# Designing a minibinder for an E2 ubiquitin-conjugating enzyme

The target, an E2 ubiquitin-conjugating enzyme: MSTPARRRLMRDFKRLQEDPPVGVSGAPSENNIMQWNAVIFGPEGTPFEDGTFKLIIEFSEEYPNKPPTVRFLSKMFHPNVYADGSICLDILQNRWSPTYDVSSILTSIQSLLDEPNPNSPANSQAAQLYQENKREYEKRVSAIVEQSWNDS

The starting binder, 73 residues long: MSEEEEEEIEELEEAYRKAKQYLLRLLDERARRLREKGIGRRKRERLIKAFIRAIEWLLRQLERFIERVREEQ

Here is the predicted structure of the unmutated complex.
Amino acid sequence: MSTPARRRLMRDFKRLQEDPPVGVSGAPSENNIMQWNAVIFGPEGTPFEDGTFKLIIEFSEEYPNKPPTVRFLSKMFHPNVYADGSICLDILQNRWSPTYDVSSILTSIQSLLDEPNPNSPANSQAAQLYQENKREYEKRVSAIVEQSWNDS
Amino acid sequence: MSEEEEEEIEELEEAYRKAKQYLLRLLDERARRLREKGIGRRKRERLIKAFIRAIEWLLRQLERFIERVREEQ
């Protein structure tokens, strides 16, 4: 029998395909609608341009009343992304709203790539370079963009 | 299989077709932009290959998910 969370996720998937935001896509994993695989393509005109970043999203049966967890599978260098790929983003934590869906989650993460939040540092080296040495920051980001092309 | 289960499968298959269509259009647009930017051939080929692999990864997961839903009826 389908649960409310599972029915909501089916609606989220349909809406994502009918009106896809530029440069994001996602789908349920093969064995579990409560776990999704997603891709965010680095936005044109940003240091992340041409990156092909894989993510995993894990939902609970309390979705959409509780946020999912979201984690980069691809290697990442960003002020708000932890070493394990988890993401420091307010809408995934204290600013979650049941009105957000998978499309808005992926769009918010994509926007975070070019708009780091200085109040939520998760990677101190990335945060320091972002503020103090943009040239070196962009070199480090360019390296992980290139690594994303070799993901398996 | 009930009528409700058949409708769910049809909706998933339609979503698959839309996903594939969107991702293939995105690939075509990316290939065109890379050609216009004059990026070296070796780098362009790496980028397109990575893009195709990501698309195949997503579509394969969705295709298998639909197969599982169909088998569970």
């Amino acid at each position: 029998m389908s649960t409310p969370a599972r029915r909501r996720l089916m609606r989220d998937f349909k809406r994502l395909q009918e009106d896809p935001p530029v440069g994001v896509s996602g789908a349920p994993s093969e064995n579990n609608i409560m776990q999704w695989n997603a891709v965010i393509f680095g936005p044109e005109g940003t240091p992340f341009e041409d990156g092909t970043f894989k993510l995993i999203i894990e939902f609970s049966e309390e979705y959409p009343n509780k946020p999912p967890t979201v984690r980069f599978l691809s290697k990442m260098f960003h002020p708000n992304v932890y070493a394990d790929g988890s993401i420091c983003l307010d809408i995934l934590q204290n600013r979650w709203s049941p009105t957000y869906d998978v499309s808005s989650i992926l769009t918010s993460i994509q926007s975070l790539l070019d708009e780091p939040n200085p109040n939520s540092p998760a990677n101190s080296q990335a945060a320091q370079l972002y503020q103090e040495n943009k040239r070196e920051y962009e070199k480090r980001v360019s390296a992980i963009v290139e690594q994303s092309w070799n993901d398996s | 299989m009930s009528e409700e289960e058949e409708e769910e499968i049809e909706e998933l298959e339609e979503a698959y077709r839309k996903a594939k269509q969107y991702l293939l259009r995105l690939l075509d647009e990316r290939a065109r932009r890379l050609r216009e930017k004059g990026i070296g051939r070796r780098k362009r080929e790496r980028l397109i290959k990575a893009f195709i692999r990501a698309i195949e990864w997503l579509l394969r997961q969705l295709e298998r998910f639909i197969e599982r839903v169909r088998e569970e009826q």

The binder lays two helices across the enzyme. The first meets a target helix bearing Met10, Phe13 and Gln17, then reaches Phe41 and the acidic Glu44, Glu49 and Asp50. The second runs from Trp149 over a sheet containing Ser25, Asn37 and Val39 to the loop around Glu30.

All structures and outcomes here are computed, not measured. Each step mutates the working design, the best binder so far. Mutations are always in the binder, while three-letter names denote target residues unless marked otherwise.

## 1. Positions 33 and 61

Arginine 33 forms a salt bridge with Glu44, and glutamine 61 hydrogen-bonds to Asn37 and the Glu30 backbone. Is the binder predicted to improve with arginine 33 to valine and glutamine 61 to glycine?

Yes, and both mutations enter the working design. Valine has no lasting partner and glycine only grazes the target, but binder Leu62 gains Ala27 and binder Phe65 gains Asn32. Removing the glutamine side chain may let the helix settle closer, though neither mutation is tested alone.

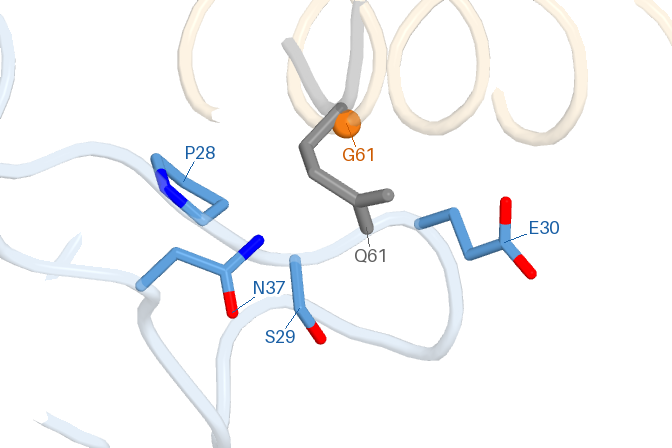
Glutamine 61 to glycine near Pro28, Ser29, Glu30 and Asn37, with the old side chain gray, the new residue orange and target residues blue. Each close-up shows one of several predicted models, with close polar atoms joined by dashes; the text follows the consensus of the predictions, so the two can differ.

## 2. Positions 61 and 62

Glycine 61 skims the Glu30 loop, while leucine 62 rests on Phe13 and Ala27. Would glycine 61 to glutamate and leucine 62 to phenylalanine tighten or loosen the modelled grip?

Neither, likely, so the working design stands. Phenylalanine adds Pro28. Glutamate hydrogen-bonds to the Glu30 backbone but brings two negative charges together, which may offset the gains.

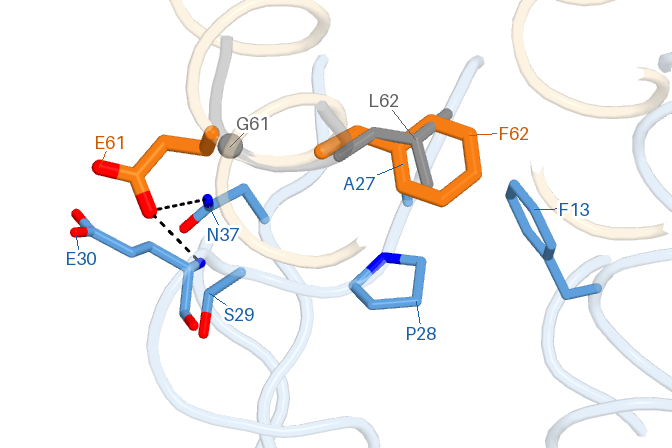
Glycine 61 to glutamate and leucine 62 to phenylalanine, with Phe13, Ala27, Pro28 and Glu30.

## 3. Position 26

Leucine 26 lies against Phe41. Does leucine 26 to isoleucine make the predicted association less stable?

No, stability is about the same, and leucine stays. Isoleucine, similar in size and equally nonpolar, keeps the Phe41 contact.

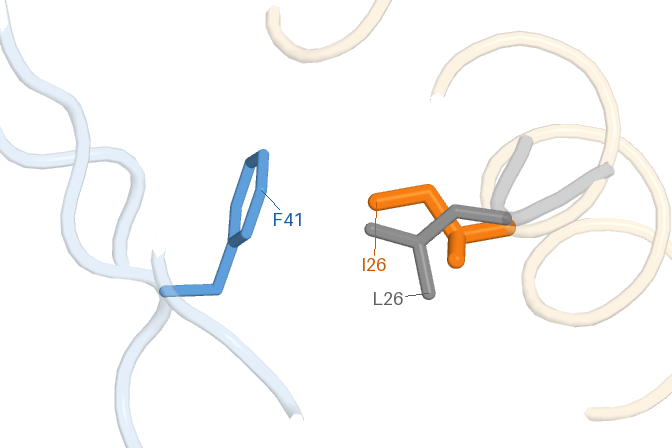
Leucine 26 to isoleucine beside Phe41.

## 4. Positions 12, 50 and 58

Leucine 12 touches Met10 and Phe13, alanine 50 touches Trp149, and leucine 58 covers Ser25 and Asn37 through Val39. Do leucine 12 to glutamate, alanine 50 to valine and leucine 58 to alanine make a better predicted binder?

No, a far worse one, which is dropped. Glutamate loses Phe13, valine adds Thr52, and alanine hardly reaches the sheet. Lost nonpolar packing is a plausible cause, although crowding at position 50 could contribute.

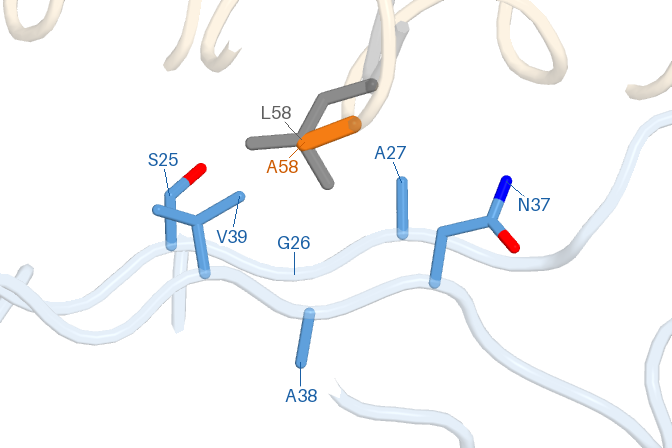
Leucine 58 to alanine over Ser25 through Ala27 and Asn37 through Val39.

## 5. Positions 15, 43 and 47

Alanine 15 touches Phe13, lysine 43 leans on Trp149, and leucine 47 meets Asp50 and Trp149. How does the computed grip respond to alanine 15 to tyrosine, lysine 43 to arginine and leucine 47 to isoleucine?

It tightens, and all three are carried forward. Tyrosine spreads across Phe13, Lys14 and Gln17, arginine adds a salt bridge to Glu146, and isoleucine keeps leucine's partners. Broader coverage and the new charge pair may both help.

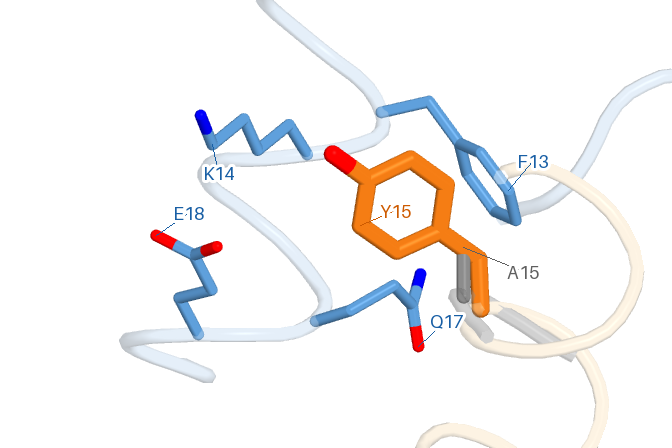
Alanine 15 to tyrosine beside Phe13, Lys14, Gln17 and Glu18.

## 6. Positions 47 and 64

Isoleucine 47 sits against Asp50 and Trp149, and arginine 64 pairs with Glu30. Are isoleucine 47 to glutamine and arginine 64 to histidine expected to destabilize the complex?

Yes, and the variant is set aside. Glutamine keeps the same neighbors, but a polar amide probably suits the tryptophan ring less well. Histidine replaces the Glu30 salt bridge with a hydrogen bond, another possible cost.

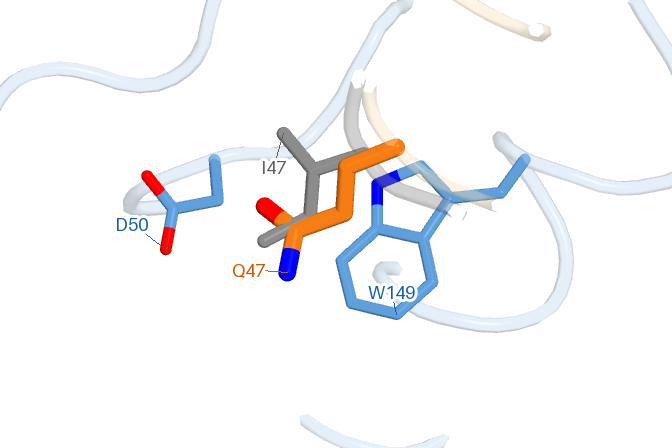
Isoleucine 47 to glutamine beside Asp50 and Trp149.

## 7. Positions 15, 47 and 53

Tyrosine 15 covers Phe13, Lys14 and Gln17, isoleucine 47 meets Asp50 and Trp149, and arginine 53 hydrogen-bonds to Ser152. Is binding predicted to improve with tyrosine 15 to arginine, isoleucine 47 to phenylalanine and arginine 53 to glutamate?

No, it is predicted to be much worse, and none is kept. The new arginine pairs with Glu18 but sits near the positive Lys14, and glutamate loses the hydrogen bond. Phenylalanine retains isoleucine's partners with more bulk. Any of the three could be responsible.

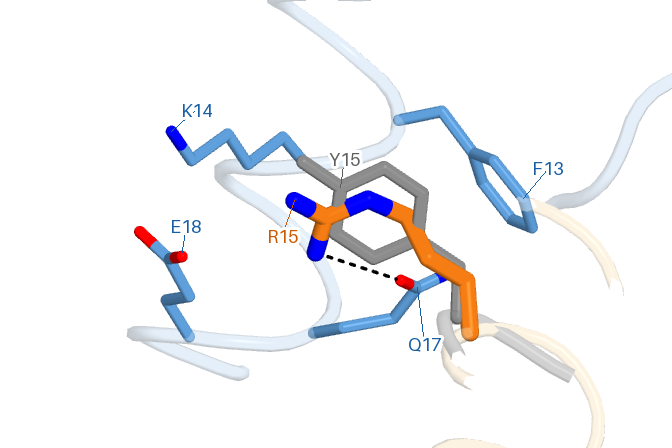
Tyrosine 15 to arginine among Phe13, Lys14, Gln17 and Glu18.

## 8. Positions 23, 26 and 64

Leucine 23 brushes Ser25, leucine 26 contacts Phe41, and arginine 64 pairs with Glu30. Would leucine 23 to phenylalanine, leucine 26 to glutamine and arginine 64 to lysine tighten or loosen the predicted hold?

Probably neither, so the working design is unchanged. Phenylalanine settles on Ser25, glutamine lets go of Phe41, and lysine touches Glu30 without a salt bridge. Either the lost contacts matter little or the new packing compensates.

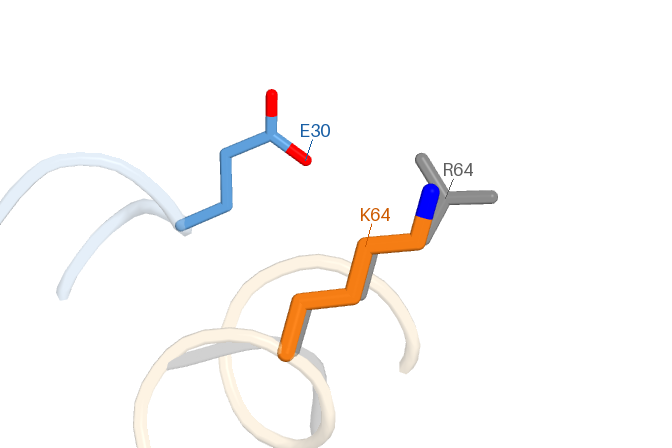
Arginine 64 to lysine beside Glu30.

## 9. Positions 26, 46 and 62

Leucine 26 contacts Phe41, arginine 46 pairs with Glu146 while resting on Trp149, and leucine 62 meets Phe13 and Ala27. Do leucine 26 to histidine, arginine 46 to histidine and leucine 62 to serine lower the computed stability?

Yes, and they are discarded. The histidines keep Phe41 and Trp149, but the salt bridge from position 46 disappears and serine holds nothing steadily. Losing a charge pair and a nonpolar contact together may explain the decline.

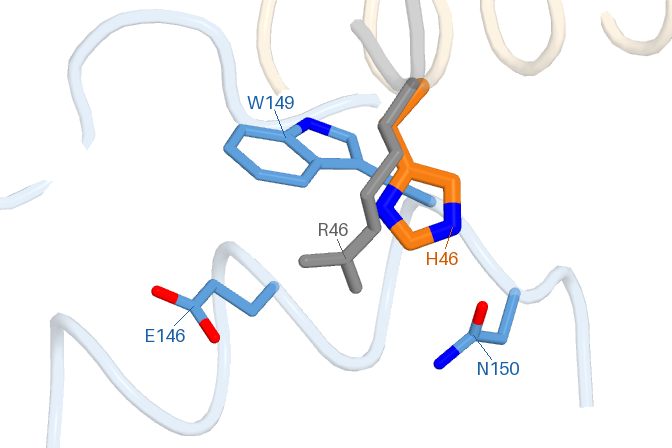
Arginine 46 to histidine near Glu146, Trp149 and Asn150.

## 10. Positions 12, 18 and 50

Leucine 12 rests on Met10, lysine 18 grazes Glu18, and alanine 50 faces Trp149. Is a variant with leucine 12 to alanine, lysine 18 to methionine and alanine 50 to glutamate the better predicted binder?

No, it fares far worse and is left behind. Alanine nearly loses Met10, although methionine lies along Gln17 and Glu18, and glutamate pairs with Lys54. As in step 4, leucine 12 is removed and position 50 grows, so lost packing and crowding remain inseparable explanations.

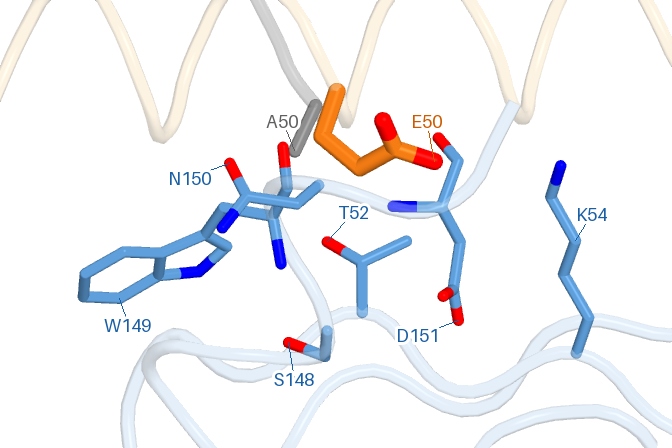
Alanine 50 to glutamate near Thr52, Lys54, Trp149 and Asp151.

## 11. Position 15

Tyrosine 15 spans Phe13, Lys14 and Gln17. Would tyrosine 15 to tryptophan firm up or relax the modelled grip?

Neither, it seems, and tyrosine remains. Tryptophan also reaches Met10, but tyrosine may already cover the useful part of this surface.

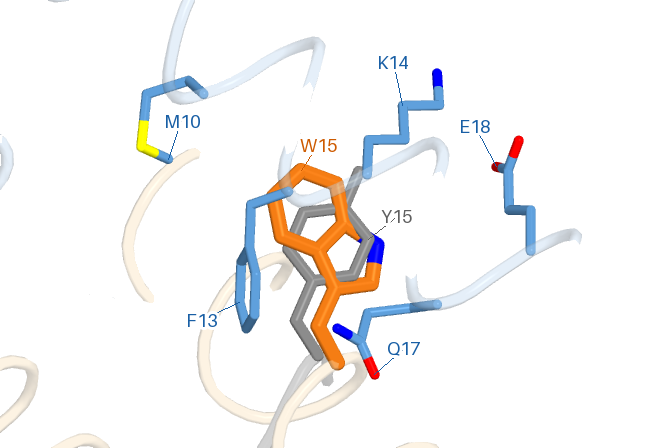
Tyrosine 15 to tryptophan with Met10, Phe13, Lys14 and Gln17.

## 12. Positions 26, 47 and 68

Leucine 26 touches Phe41, isoleucine 47 touches Asp50 and Trp149, and arginine 68 hydrogen-bonds to the backbone of Glu30 and Asn31. Do leucine 26 to methionine, isoleucine 47 to valine and arginine 68 to glutamine weaken the predicted association?

No, it is about as stable, and the working design stays. Methionine adds Gly23 and valine keeps both partners, preserving the nonpolar contacts. Glutamine merely rests on Asn31, but a new backbone hydrogen bond between binder Gly61 and Glu30 may compensate.

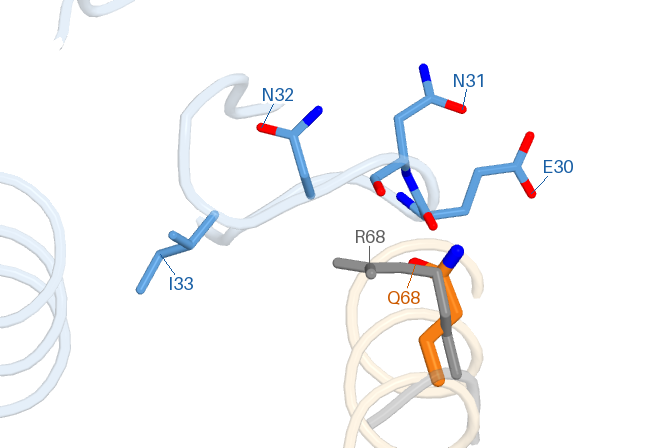
Arginine 68 to glutamine beside Glu30 through Ile33.

## 13. Position 58

Leucine 58 covers Ser25, Asn37, Ala38 and Val39. Is leucine 58 to phenylalanine predicted to give a better binder?

Yes, and phenylalanine joins the working design. The ring keeps those partners and extends to Gly26 and Ala27. Such small residues probably leave a shallow surface that a flat ring covers well, and here the gain belongs to a single mutation.

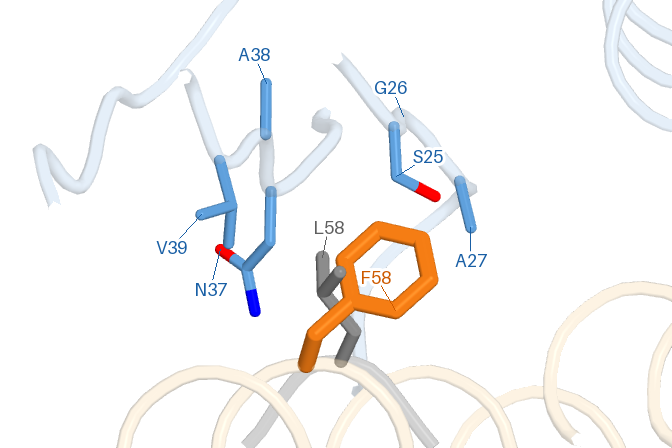
Leucine 58 to phenylalanine over Ser25 through Ala27 and Asn37 through Val39.

## 14. Position 51

Phenylalanine 51 nestles against Phe41, Asp50 and Thr52. Would phenylalanine 51 to asparagine tighten or loosen the computed grip?

It loosens it greatly, so phenylalanine stays. Asparagine still touches Phe41 and hydrogen-bonds to Thr52, but loses Asp50. A small polar group apparently cannot replace the ring's broad packing.

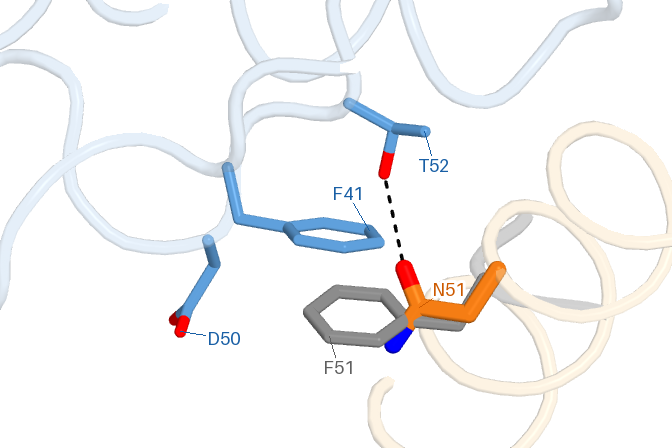
Phenylalanine 51 to asparagine beside Phe41, Asp50 and Thr52.

## 15. Positions 26, 51 and 58

Leucine 26 and phenylalanine 51 both touch Phe41, while phenylalanine 58 covers the sheet. Do leucine 26 to isoleucine, phenylalanine 51 to tyrosine and phenylalanine 58 to leucine reduce the predicted stability?

No, it is comparable, and the working design is retained. Isoleucine and tyrosine preserve their contacts, while leucine gives up Gly26 and Ala27. Step 13 would suggest a cost. The other mutations may offset it, but the contacts do not settle this.

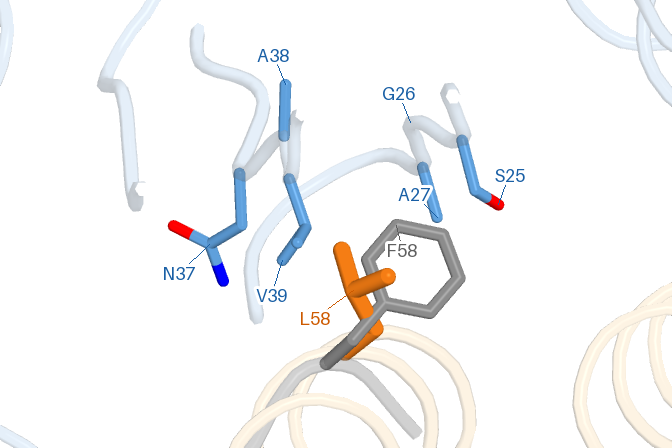
Phenylalanine 58 to leucine over Ser25 through Ala27 and Asn37 through Val39.

## 16. Positions 23 and 62

Leucine 23 lightly contacts Ser25 and Phe41, and leucine 62 meets Phe13 and Ala27. Are leucine 23 to serine and leucine 62 to tyrosine expected to improve binding?

No, predicted binding is worse, and both leucines stay. Serine loses touch with the target, while tyrosine adds Pro28. Phenylalanine made the same contacts in step 2 without evident harm, so suspicion falls on tyrosine's hydroxyl or the loss of leucine 23.

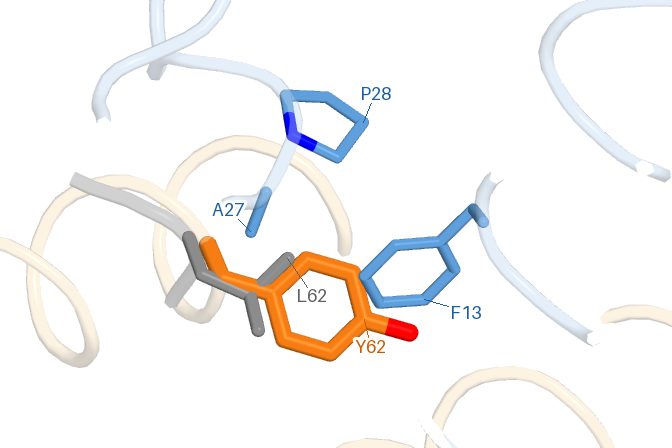
Leucine 62 to tyrosine with Phe13, Ala27 and Pro28.

## 17. Positions 15, 46 and 65

Tyrosine 15 covers Phe13, Lys14 and Gln17, arginine 46 engages Glu146 and Trp149, and phenylalanine 65 rests on Pro28, Ser29, Asn32 and Ile33. What happens to the modelled grip with tyrosine 15 to lysine, arginine 46 to leucine and phenylalanine 65 to histidine?

It loosens sharply, and the variant is dropped. No reliable bound arrangement emerges, so new contacts cannot be read. Disturbing three separate patches at once may leave too little to position the binder.

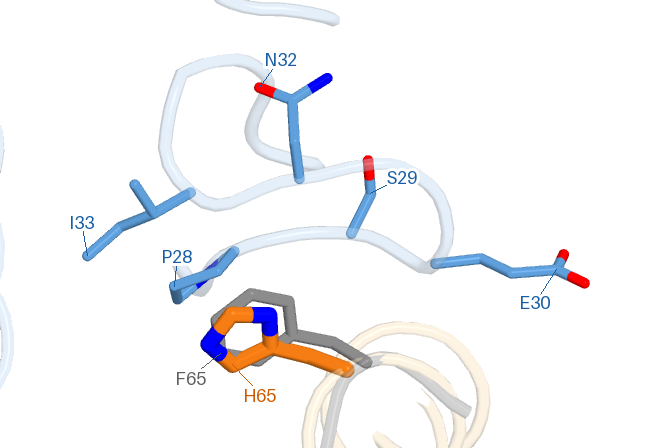
Phenylalanine 65 to histidine, laid onto the earlier design's pose, near Pro28, Ser29, Asn32 and Ile33.

## 18. Positions 30 and 43

Arginine 30 forms salt bridges with Glu44, Glu49 and Asp50, and arginine 43 engages Glu146 and Trp149. Do arginine 30 to lysine and arginine 43 to asparagine make the predicted complex less stable?

No, stability is much the same, and both arginines remain. Lysine keeps only Asp50, and asparagine has no steady partner. Binder Lys37 and Arg46 serve the same acidic patches, which may make the lost pairs dispensable.

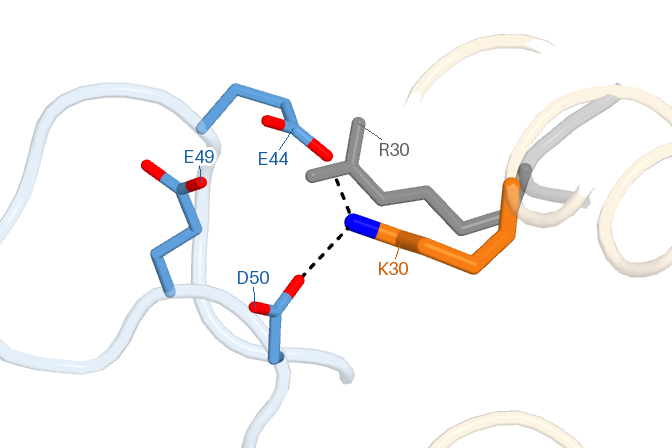
Arginine 30 to lysine near Glu44, Glu49 and Asp50.

## What does this target want from a binder?

The best design overall comes from step 13: MSEEEEEEIEELEEYYRKAKQYLLRLLDERARVLREKGIGRRRRERIIKAFIRAIEWFLRGLERFIERVREEQ

It carries the mutations from steps 1, 5 and 13, has a confidently modelled interface, and is predicted to bind far better than the start.

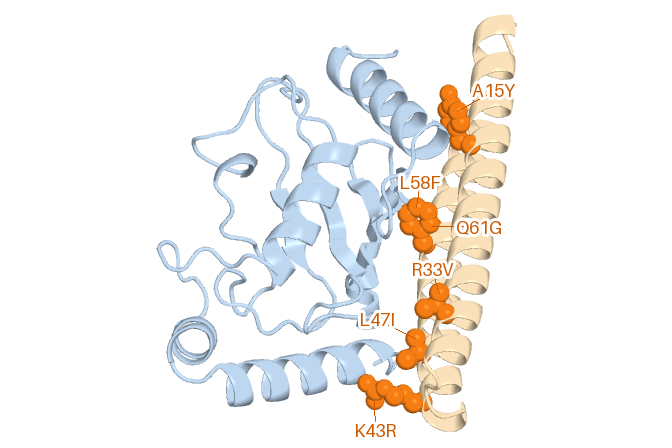
The whole final complex, with the target pale blue, the binder pale orange and side chains that differ from the start as orange spheres.

The predictions favor aromatic rings on the target's broad patches. The clearest evidence is for binder Phe51 against Phe41 and binder Phe58 over the sheet, although tyrosine at 51 and leucine at 58 are tolerated in combination. At binder position 15, tyrosine and tryptophan serve equally.

With less certainty, since these positions change only in groups, the predictions favor keeping the binder's Leu12 near Met10, a small Ala50 and a branched nonpolar residue at 47 against Trp149, and leucine or phenylalanine at 62. They also support keeping binder Gly61 and Phe65 by the Glu30 loop and binder Arg46 beside Glu146. Binder position 26 is permissive, and several outer salt bridges appear expendable.

The changes to avoid, by these predictions, are swapping a packing side chain for a small or polar one at the main patches and, more tentatively, enlarging binder position 50 or placing a positive charge at 15 beside the target's Lys14. A new hydrogen bond or salt bridge does not reliably repay lost packing.